# Nanobody mutations against a Listeria MqsA family antitoxin

The target is a type II toxin-antitoxin system MqsA family antitoxin from Listeria: MSIEETDIFDLMDVPVEDITVEQKKEPKYEVPAVREYDGKDFLRVRQSYQLSQSKFAALLGVKRNTLSGYENEAKPPSTIAKRMLGIIEEHPDFIRTFYIQKLED

The starting nanobody, numbered sequentially along its chain: QVQLVESGGGLVQAGGSLRLSCTASGRTSSIIEMAWFRQAPGKEREFLATVLWSNGRTYYMDSVKGRFTISRDKGKNTVYLQMDSLKPEDTAVYYCTADTADSIFWDYWGQGTQVTVSS

Backbone model:
Amino acid sequence: MSIEETDIFDLMDVPVEDITVEQKKEPKYEVPAVREYDGKDFLRVRQSYQLSQSKFAALLGVKRNTLSGYENEAKPPSTIAKRMLGIIEEHPDFIRTFYIQKLED
Amino acid sequence: QVQLVESGGGLVQAGGSLRLSCTASGRTSSIIEMAWFRQAPGKEREFLATVLWSNGRTYYMDSVKGRFTISRDKGKNTVYLQMDSLKPEDTAVYYCTADTADSIFWDYWGQGTQVTVSS
Repeated sequence: MSIEETDIFDLMDVPVEDITVEQKKEPKYEVPAVREYDGKDFLRVRQSYQLSQSKFAALLGVKRNTLSGYENEAKPPSTIAKRMLGIIEEHPDFIRTFYIQKLED
Repeated sequence: QVQLVESGGGLVQAGGSLRLSCTASGRTSSIIEMAWFRQAPGKEREFLATVLWSNGRTYYMDSVKGRFTISRDKGKNTVYLQMDSLKPEDTAVYYCTADTADSIFWDYWGQGTQVTVSS
């Protein structure tokens, strides 16, 4: 069946199919809010990928000591770190794409 | 690559202490971080503590903080786990592992050393 059109295009000889007007639905784009993560979430996600604190800190763009502070809850995670954690958790193949091995002959 | 050998496991009474060692050989200059895990029968391998090779900074899981101490001796290429106030729940095979410049994940593991804590 064809998409509905406006009623002003009355097709008097149209077969049994109706002409309909389809309401245009544009995609809406928005930046999601930063998820609420605590320091134990950083530990959980790191362990799920079997990464050292050194490697995970590098992935997040923070110093290793900063990540240790998050994971032992001595320091609240920054908004930027929480945003990155969400991206890493939602895109599990990101880690392999992010780490580039340089091969030399 | 890097080879790891644990030692120091054994049988100990509850409340006792043990010191585990793990000596690295091979391309040890590539070591960034070393860690201890354990695996009790029927359970998944559990991360315990880690130490940064360059400066000796440590991190501990809450379950062992205050009872276990990780340390390293760069000259001997050895990481230690001092385990105090041992409980029967600490009975497990203890593994050391290394993170290196040549790998992404925990890729190098020792064979494990058995720790048994009797009540």

All structures and mutation effects here are computed predictions, not measurements.

## Trial 1: R57G/Y59F

In the binder's CDR2, R57 hydrogen-bonds to target N65, while Y59 lies against target Q53, E71 and N72 and hydrogen-bonds to the E71 backbone. What does R57G/Y59F do?

Prediction: The modelled interaction gets stronger, and this becomes the incumbent. G57 makes a backbone hydrogen bond to target R64. F59 gives up its hydrogen bond but keeps its neighbors and adds target L43. Either a more hydrophobic ring or less positive charge near R64 could account for the gain.

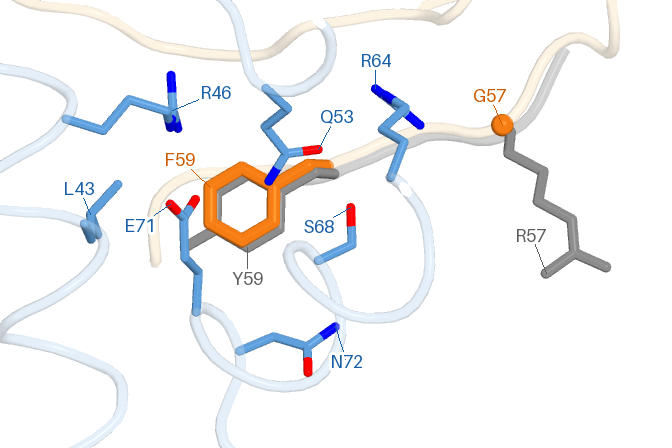
Y59F and R57G near target L43, Q53, R64, E71 and N72, with old side chains gray, new ones orange and target residues blue. Dashes in these pictures mark polar contacts in a single prediction; only those that persist from model to model count as bonds in the text.

## Trial 2: R27A/F59L

Binder R27, in CDR1, has no lasting target contact, whereas F59 touches target L43, Q53, E71 and N72. How does R27A/F59L fare?

Prediction: It underperforms badly in silico. A27 likewise makes no steady contact, and L59 reaches only E71 and N72. Binder E33 and G57 also lose their bonds to target R64. Leucine may span this patch less well than a flat ring.

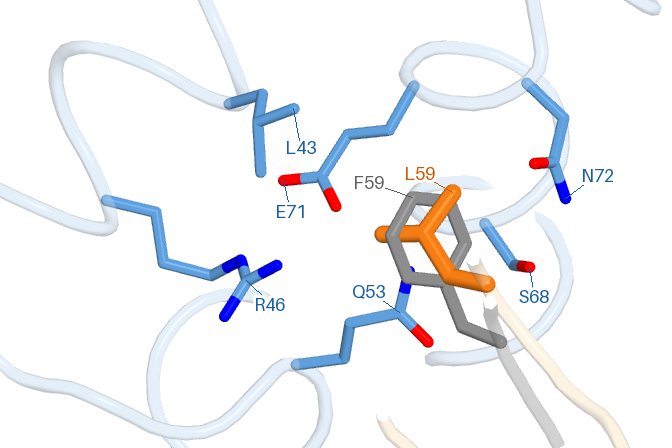
F59L near target L43, Q53, E71 and N72.

## Trial 3: T50K/L52V/T58L

In CDR2, binder T50 rests against target Q53 and L52 against target R64, which T58 only grazes. What follows from T50K/L52V/T58L?

Prediction: A large predicted loss, with no reliable placement of the binder. Lysine might crowd Q53 or be repelled by R64, but there are no dependable contacts to confirm this.

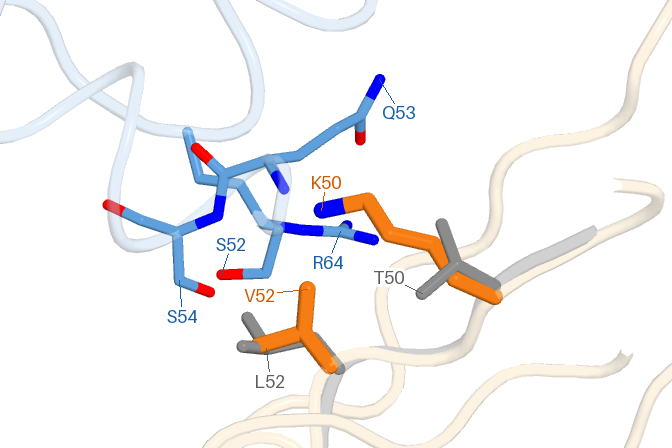
T50K and L52V, overlaid on the incumbent's pose, near target Q53 and R64.

## Trial 4: D99N/I104V/F105S

In CDR3, binder D99 hydrogen-bonds to target S52 and forms a salt bridge with target K55. Binder I104 touches target Y99, and F105 meets target L51, I95 and R96. What about D99N/I104V/F105S?

Prediction: Binding is predicted to weaken, and the binder sits differently. N99 and S105 make no steady contact, while V104 just brushes S52 and K55. Removing both a charge pair and an aromatic surface plausibly loosens the loop.

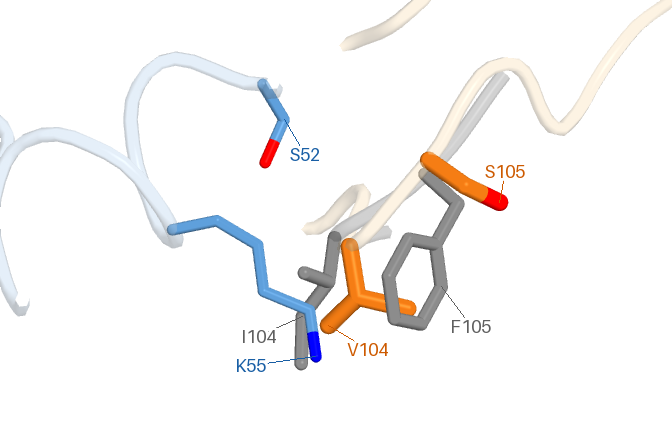
I104V and F105S near target S52 and K55, with the old binder overlaid on the new pose.

## Trial 5: L52E/S103T/F105Y

Binder L52 leans on target R64, the S103 backbone hydrogen-bonds to target K55, and F105 touches target L51, I95 and R96. What does L52E/S103T/F105Y bring?

Prediction: A predicted gain, so the new incumbent carries these mutations along with R57G/Y59F. E52 still lies against R64 and now forms a salt bridge with it, while binder E33 and G57 lose their bonds to that arginine. T103 keeps the backbone bond, and Y105 retains only L51. The new charge pair is a plausible cause, though it is not tested alone.

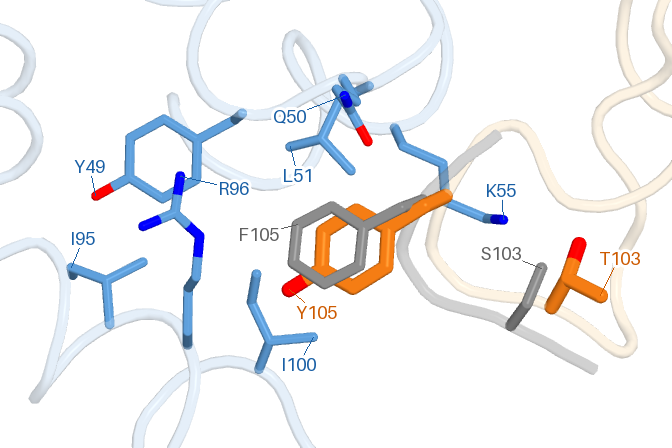
F105Y and S103T near target L51, K55, I95 and R96.

## Trial 6: I32N/F59G

Binder I32, in CDR1, skims target S54 and K55, while F59 covers target L43, Q53, E71 and N72. What happens with I32N/F59G?

Prediction: The modelled interaction gets weaker. N32 has no steady partner, and G59 only grazes target Q53, R64 and S68. New hydrogen bonds from binder T58 to target R64 and binder W106 to target L51 apparently cannot make up for the missing ring.

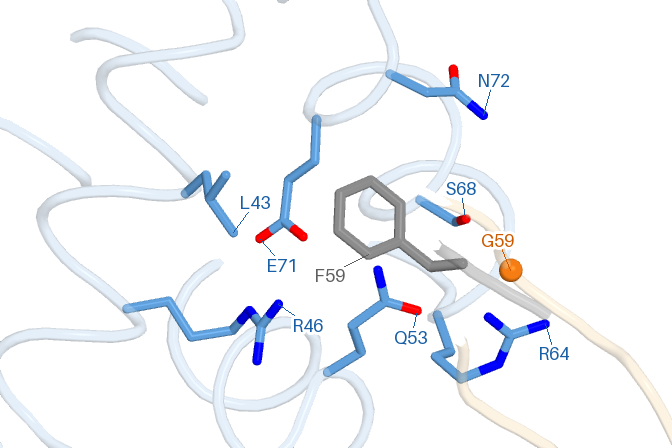
F59G near target L43, Q53, R64 and S68.

## Trial 7: T100R/T103K/Y105D

Binder T100 and T103 hydrogen-bond through their backbones to target K55, and Y105 touches target L51. What is the effect of T100R/T103K/Y105D?

Prediction: It is predicted to weaken binding greatly. Both backbone bonds survive, and binder E33 and G57 regain their bonds to target R64, but binder D105 meets target Q50 instead of L51. Positive charges beside K55 and the loss of the ring are both possible causes.

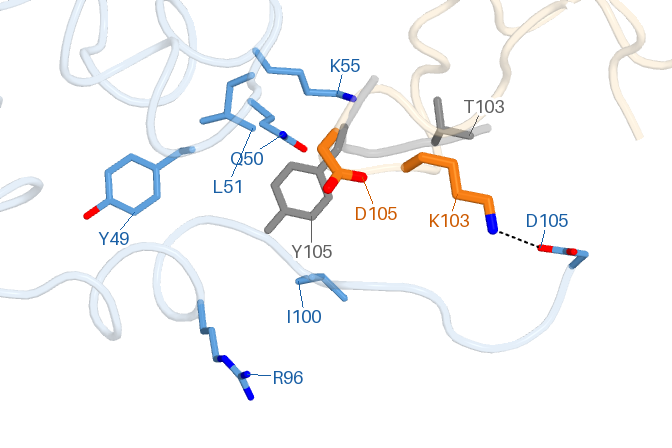
Y105D and T103K near target Q50, L51 and K55.

## Trial 8: I32L/E33L/E52S

Binder I32 skims target S54 and K55. E33, also in CDR1, hydrogen-bonds to the target's Q53 and S54 backbone and S54 side chain, while E52 pairs with target R64. How does I32L/E33L/E52S compare?

Prediction: It falls far behind in silico, and no trustworthy pose emerges. A leucine side chain cannot hydrogen-bond and serine cannot form a salt bridge, so polar anchoring is probably lost at both sites.

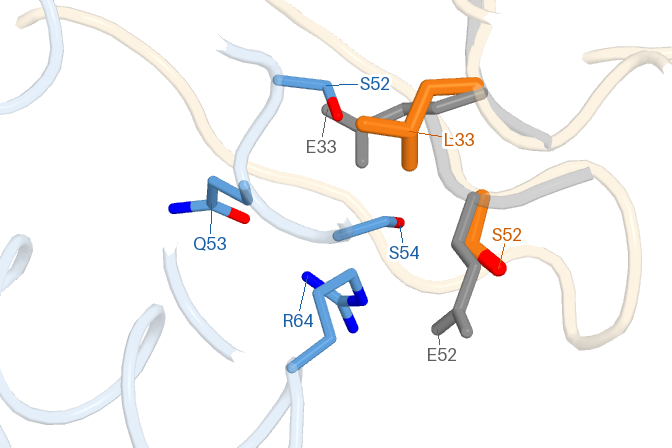
E33L and E52S, overlaid on the incumbent's pose, near target Q53, S54 and R64.

## Trial 9: T50Y/T103E/I104L

Binder T50 touches target Q53, the T103 backbone bonds to target K55, and I104 now only brushes target L51 and K55. Where does T50Y/T103E/I104L lead?

Prediction: To a steep predicted loss and an uncertain pose. Tyrosine, like lysine earlier, may be too large for position 50, though the other mutations could also contribute.

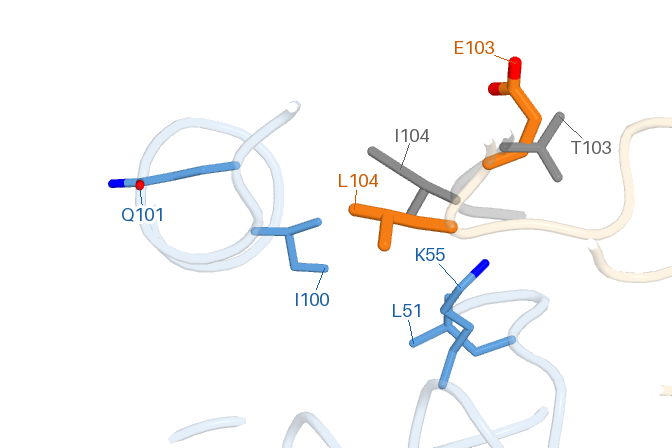
I104L and T103E, overlaid on the incumbent's pose, near target L51 and K55.

## Trial 10: E52D/G57D/F59Y

Binder E52 pairs with target R64, G57 lies at that arginine's edge, and F59 contacts target L43, Q53, E71 and N72. What comes of E52D/G57D/F59Y?

Prediction: The modelled interaction gets much weaker. Both aspartates form salt bridges with R64, and Y59 loses only Q53, so the contacts do not explain the size of the drop.

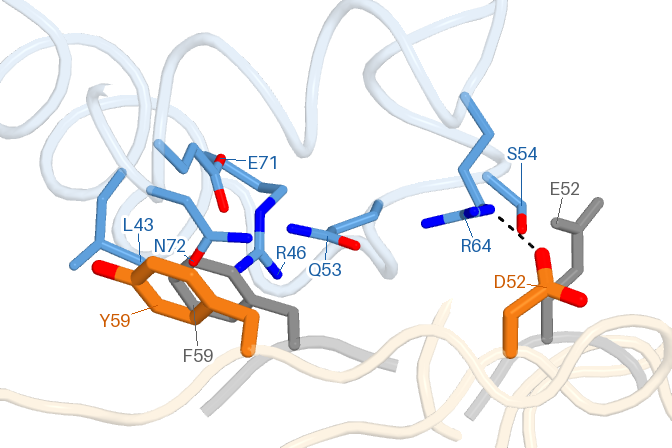
F59Y and E52D near target L43, Q53, R64, E71 and N72.

## Trial 11: E33S/F59Y/W106F

Binder E33 hydrogen-bonds to target Q53 and S54, and F59 occupies the patch between target L43 and N72. In CDR3, W106 lies along target Q50, L51 and S52, with a backbone-to-backbone hydrogen bond to Q50. What does E33S/F59Y/W106F do?

Prediction: It underperforms by a wide margin in silico, without a dependable pose. Serine may be too short to replace glutamate, and phenylalanine offers less surface than tryptophan.

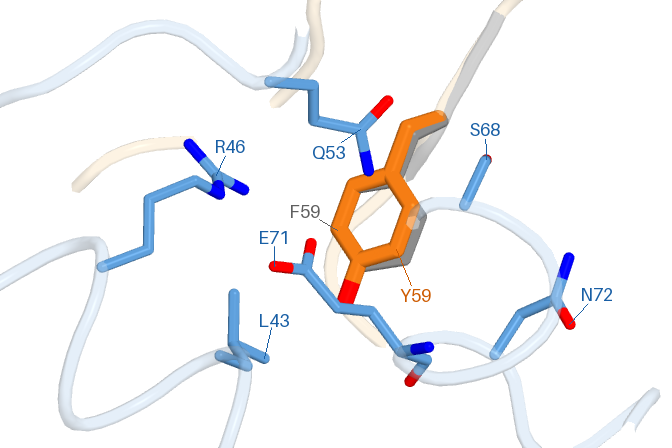
F59Y, overlaid on the incumbent's pose, near target L43, Q53, E71 and N72.

## Trial 12: I32Y/I104D/Y105H

Binder I32 lightly touches target S54 and K55, I104 brushes target L51 and K55, and Y105 rests against L51. How does I32Y/I104D/Y105H fare?

Prediction: Binding is predicted to weaken sharply, and the binder's position is unresolved. More polar residues at 104 and 105 may suit the greasy L51 poorly, or Y32 may crowd its neighbors.

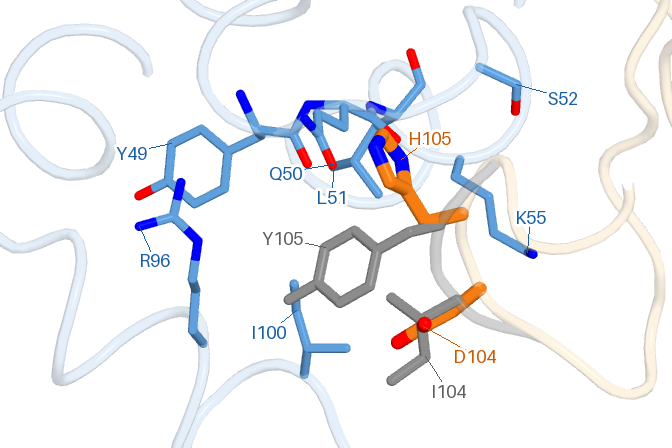
I104D and Y105H, overlaid on the incumbent's pose, near target L51 and K55.

## Trial 13: I32P/E33Q/Y105W

Binder I32 borders target S54 and K55, E33 hydrogen-bonds to target Q53 and S54, and Y105 meets target L51. What about I32P/E33Q/Y105W?

Prediction: The predicted loss is large, and no convincing complex forms. Proline could distort CDR1 just as glutamine removes the charge at 33, and the bulkier W105 is also a suspect.

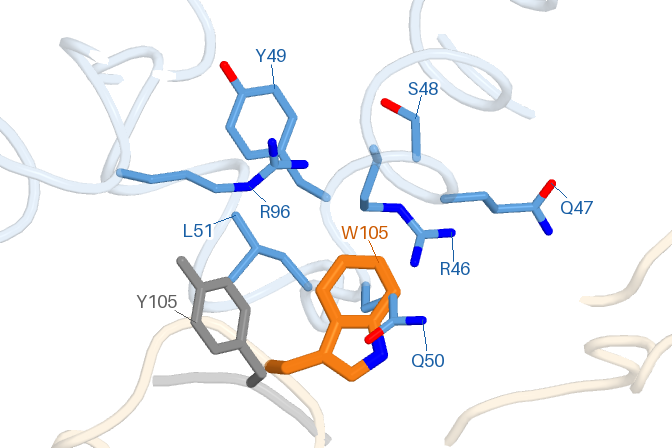
Y105W, overlaid on the incumbent's pose, near target Y49, Q50, L51 and R96.

## Trial 14: T58Y/W106N

Binder T58 grazes target R64 and S68, while W106 lines target Q50, L51 and S52. What follows from T58Y/W106N?

Prediction: A far weaker modelled interaction. Y58 adds a backbone hydrogen bond to R64, and binder F59 trades target L43 for S68. N106 has no steady contact, suggesting that a small polar side chain cannot hold this end of CDR3 in place.

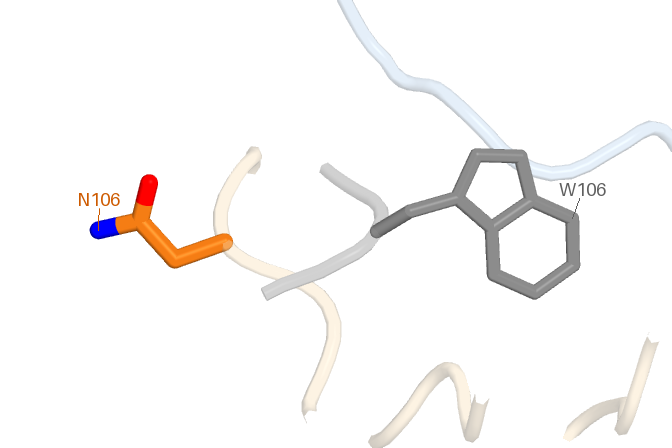
W106N, with the old binder overlaid on the new pose and no target residue close enough to draw.

## Trial 15: F59S/W106I

Binder F59 covers target L43, Q53, E71 and N72, and W106 runs along target Q50 to S52. What is the effect of F59S/W106I?

Prediction: It strongly underperforms in silico. I106 keeps tryptophan's partners and backbone bond, but S59 swaps broad packing for hydrogen bonds to target Q53 and S68. Binder F47 gains target L43, and binder D62 nears the similarly charged target E73. The lost ring at 59 and that repulsion may both matter.

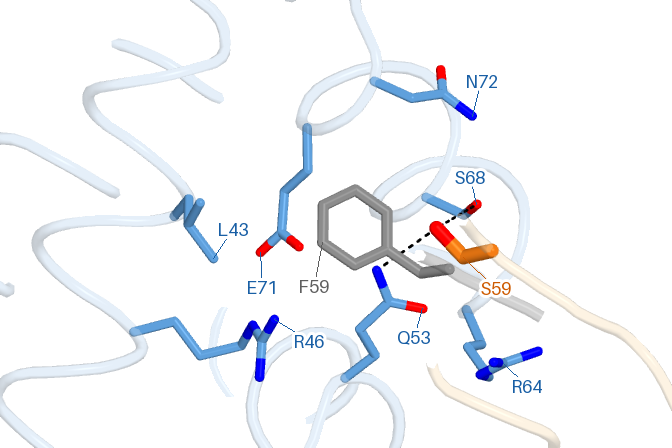
F59S near target L43, Q53, S68 and N72.

## Trial 16: T58Y/W106A

Binder T58 sits at the fringe of target R64 and S68, and W106 contacts target Q50, L51 and S52. How does T58Y/W106A compare?

Prediction: Predicted binding weakens severely. Y58 stays peripheral, while A106 loses all steady contact, including the backbone bond. This points toward a need for bulk at 106, although T58Y accompanies both the alanine and the asparagine.

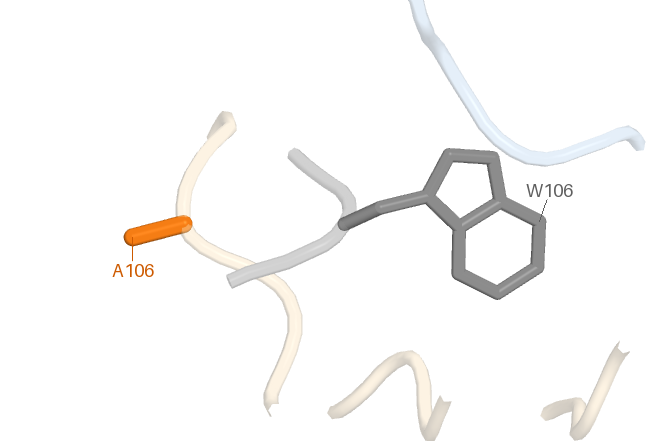
W106A, with the old binder overlaid on the new pose and no target residue near enough to show.

## Trial 17: I32L/G57N

Binder I32 skims target S54 and K55, and G57 just reaches target R64. What does I32L/G57N bring?

Prediction: A predicted loss. L32 brushes only K55, N57 has no steady partner, and binder E33 stops packing against target Q53. These small shifts give no clear explanation, though loop shape may be involved.

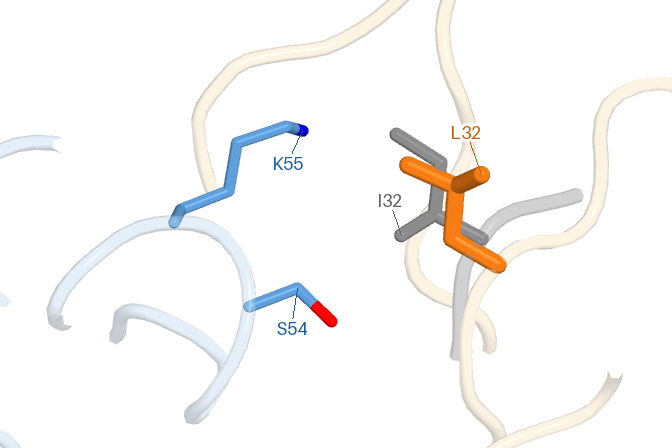
I32L near target S54 and K55.

## Trial 18: S30D/F59Y/I104L

Binder S30, in CDR1, has no lasting target contact. F59 touches target L43, Q53, E71 and N72, and I104 brushes target L51 and K55. What happens with S30D/F59Y/I104L?

Prediction: The modelled interaction gets much weaker. D30 finds no partner, and L104 settles against target L51 and Y99. Y59 gains target S68 and a hydrogen bond to the E71 backbone but loses L43. Its hydroxyl may favor a poorer fit, yet the contacts alone do not explain so large a loss.

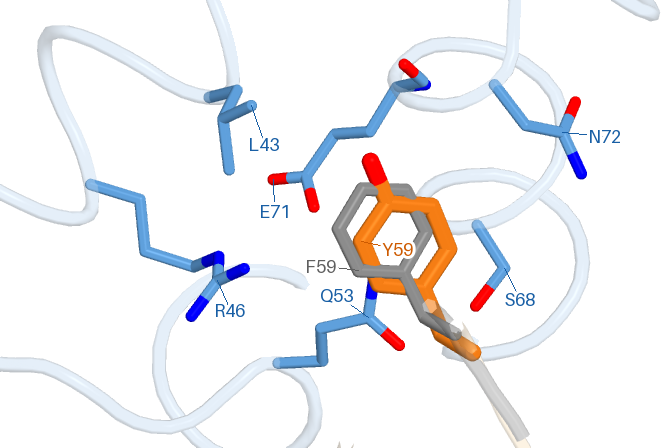
F59Y near target L43, Q53, S68, E71 and N72.

## What the predictions favor

The best design comes from trial 5 and carries L52E/R57G/Y59F/S103T/F105Y. It far outperforms the starting nanobody in silico, with a confidently modelled interface.

Its sequence is: QVQLVESGGGLVQAGGSLRLSCTASGRTSSIIEMAWFRQAPGKEREFLATVEWSNGGTFYMDSVKGRFTISRDKGKNTVYLQMDSLKPEDTAVYYCTADTADTIYWDYWGQGTQVTVSS

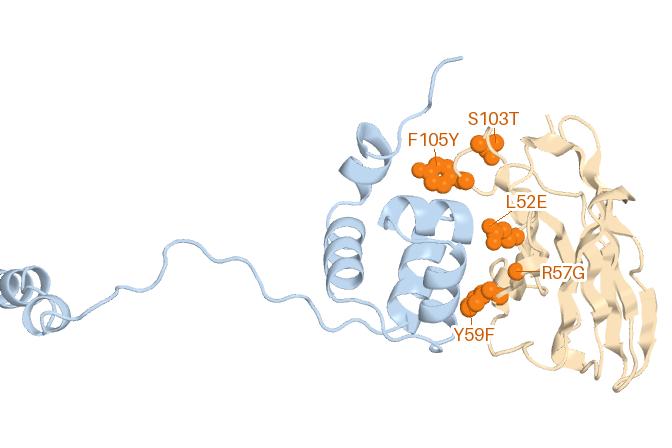
The final complex, with the target pale blue, the binder pale orange and side chains that differ from the start as orange spheres.

Because every trial combines mutations, the preferences at single positions are inferences. The predictions favor well-placed acids on the binder: E33 to hydrogen-bond with target Q53 and S54, E52 to pair with target R64, and D99 to engage target S52 and K55. The backbones of binder T100 and T103 also hold K55.

Around these, they favor aromatic packing: binder F59 across target L43, Q53, E71 and N72, Y105 against target L51, and W106 along target Q50 to S52. Framework M61 adds contact with L43, while a compact T50 beside target Q53 and a glycine at 57 complete the fit.

The changes to avoid are those seen in the predicted losses: removing the binder's acids, replacing F59 even with tyrosine, shrinking W106, enlarging T50, substituting I32 or adding positive charge beside target K55. Crowding more acids around target R64 brings no predicted gain in the combination tried, even though the salt bridges form.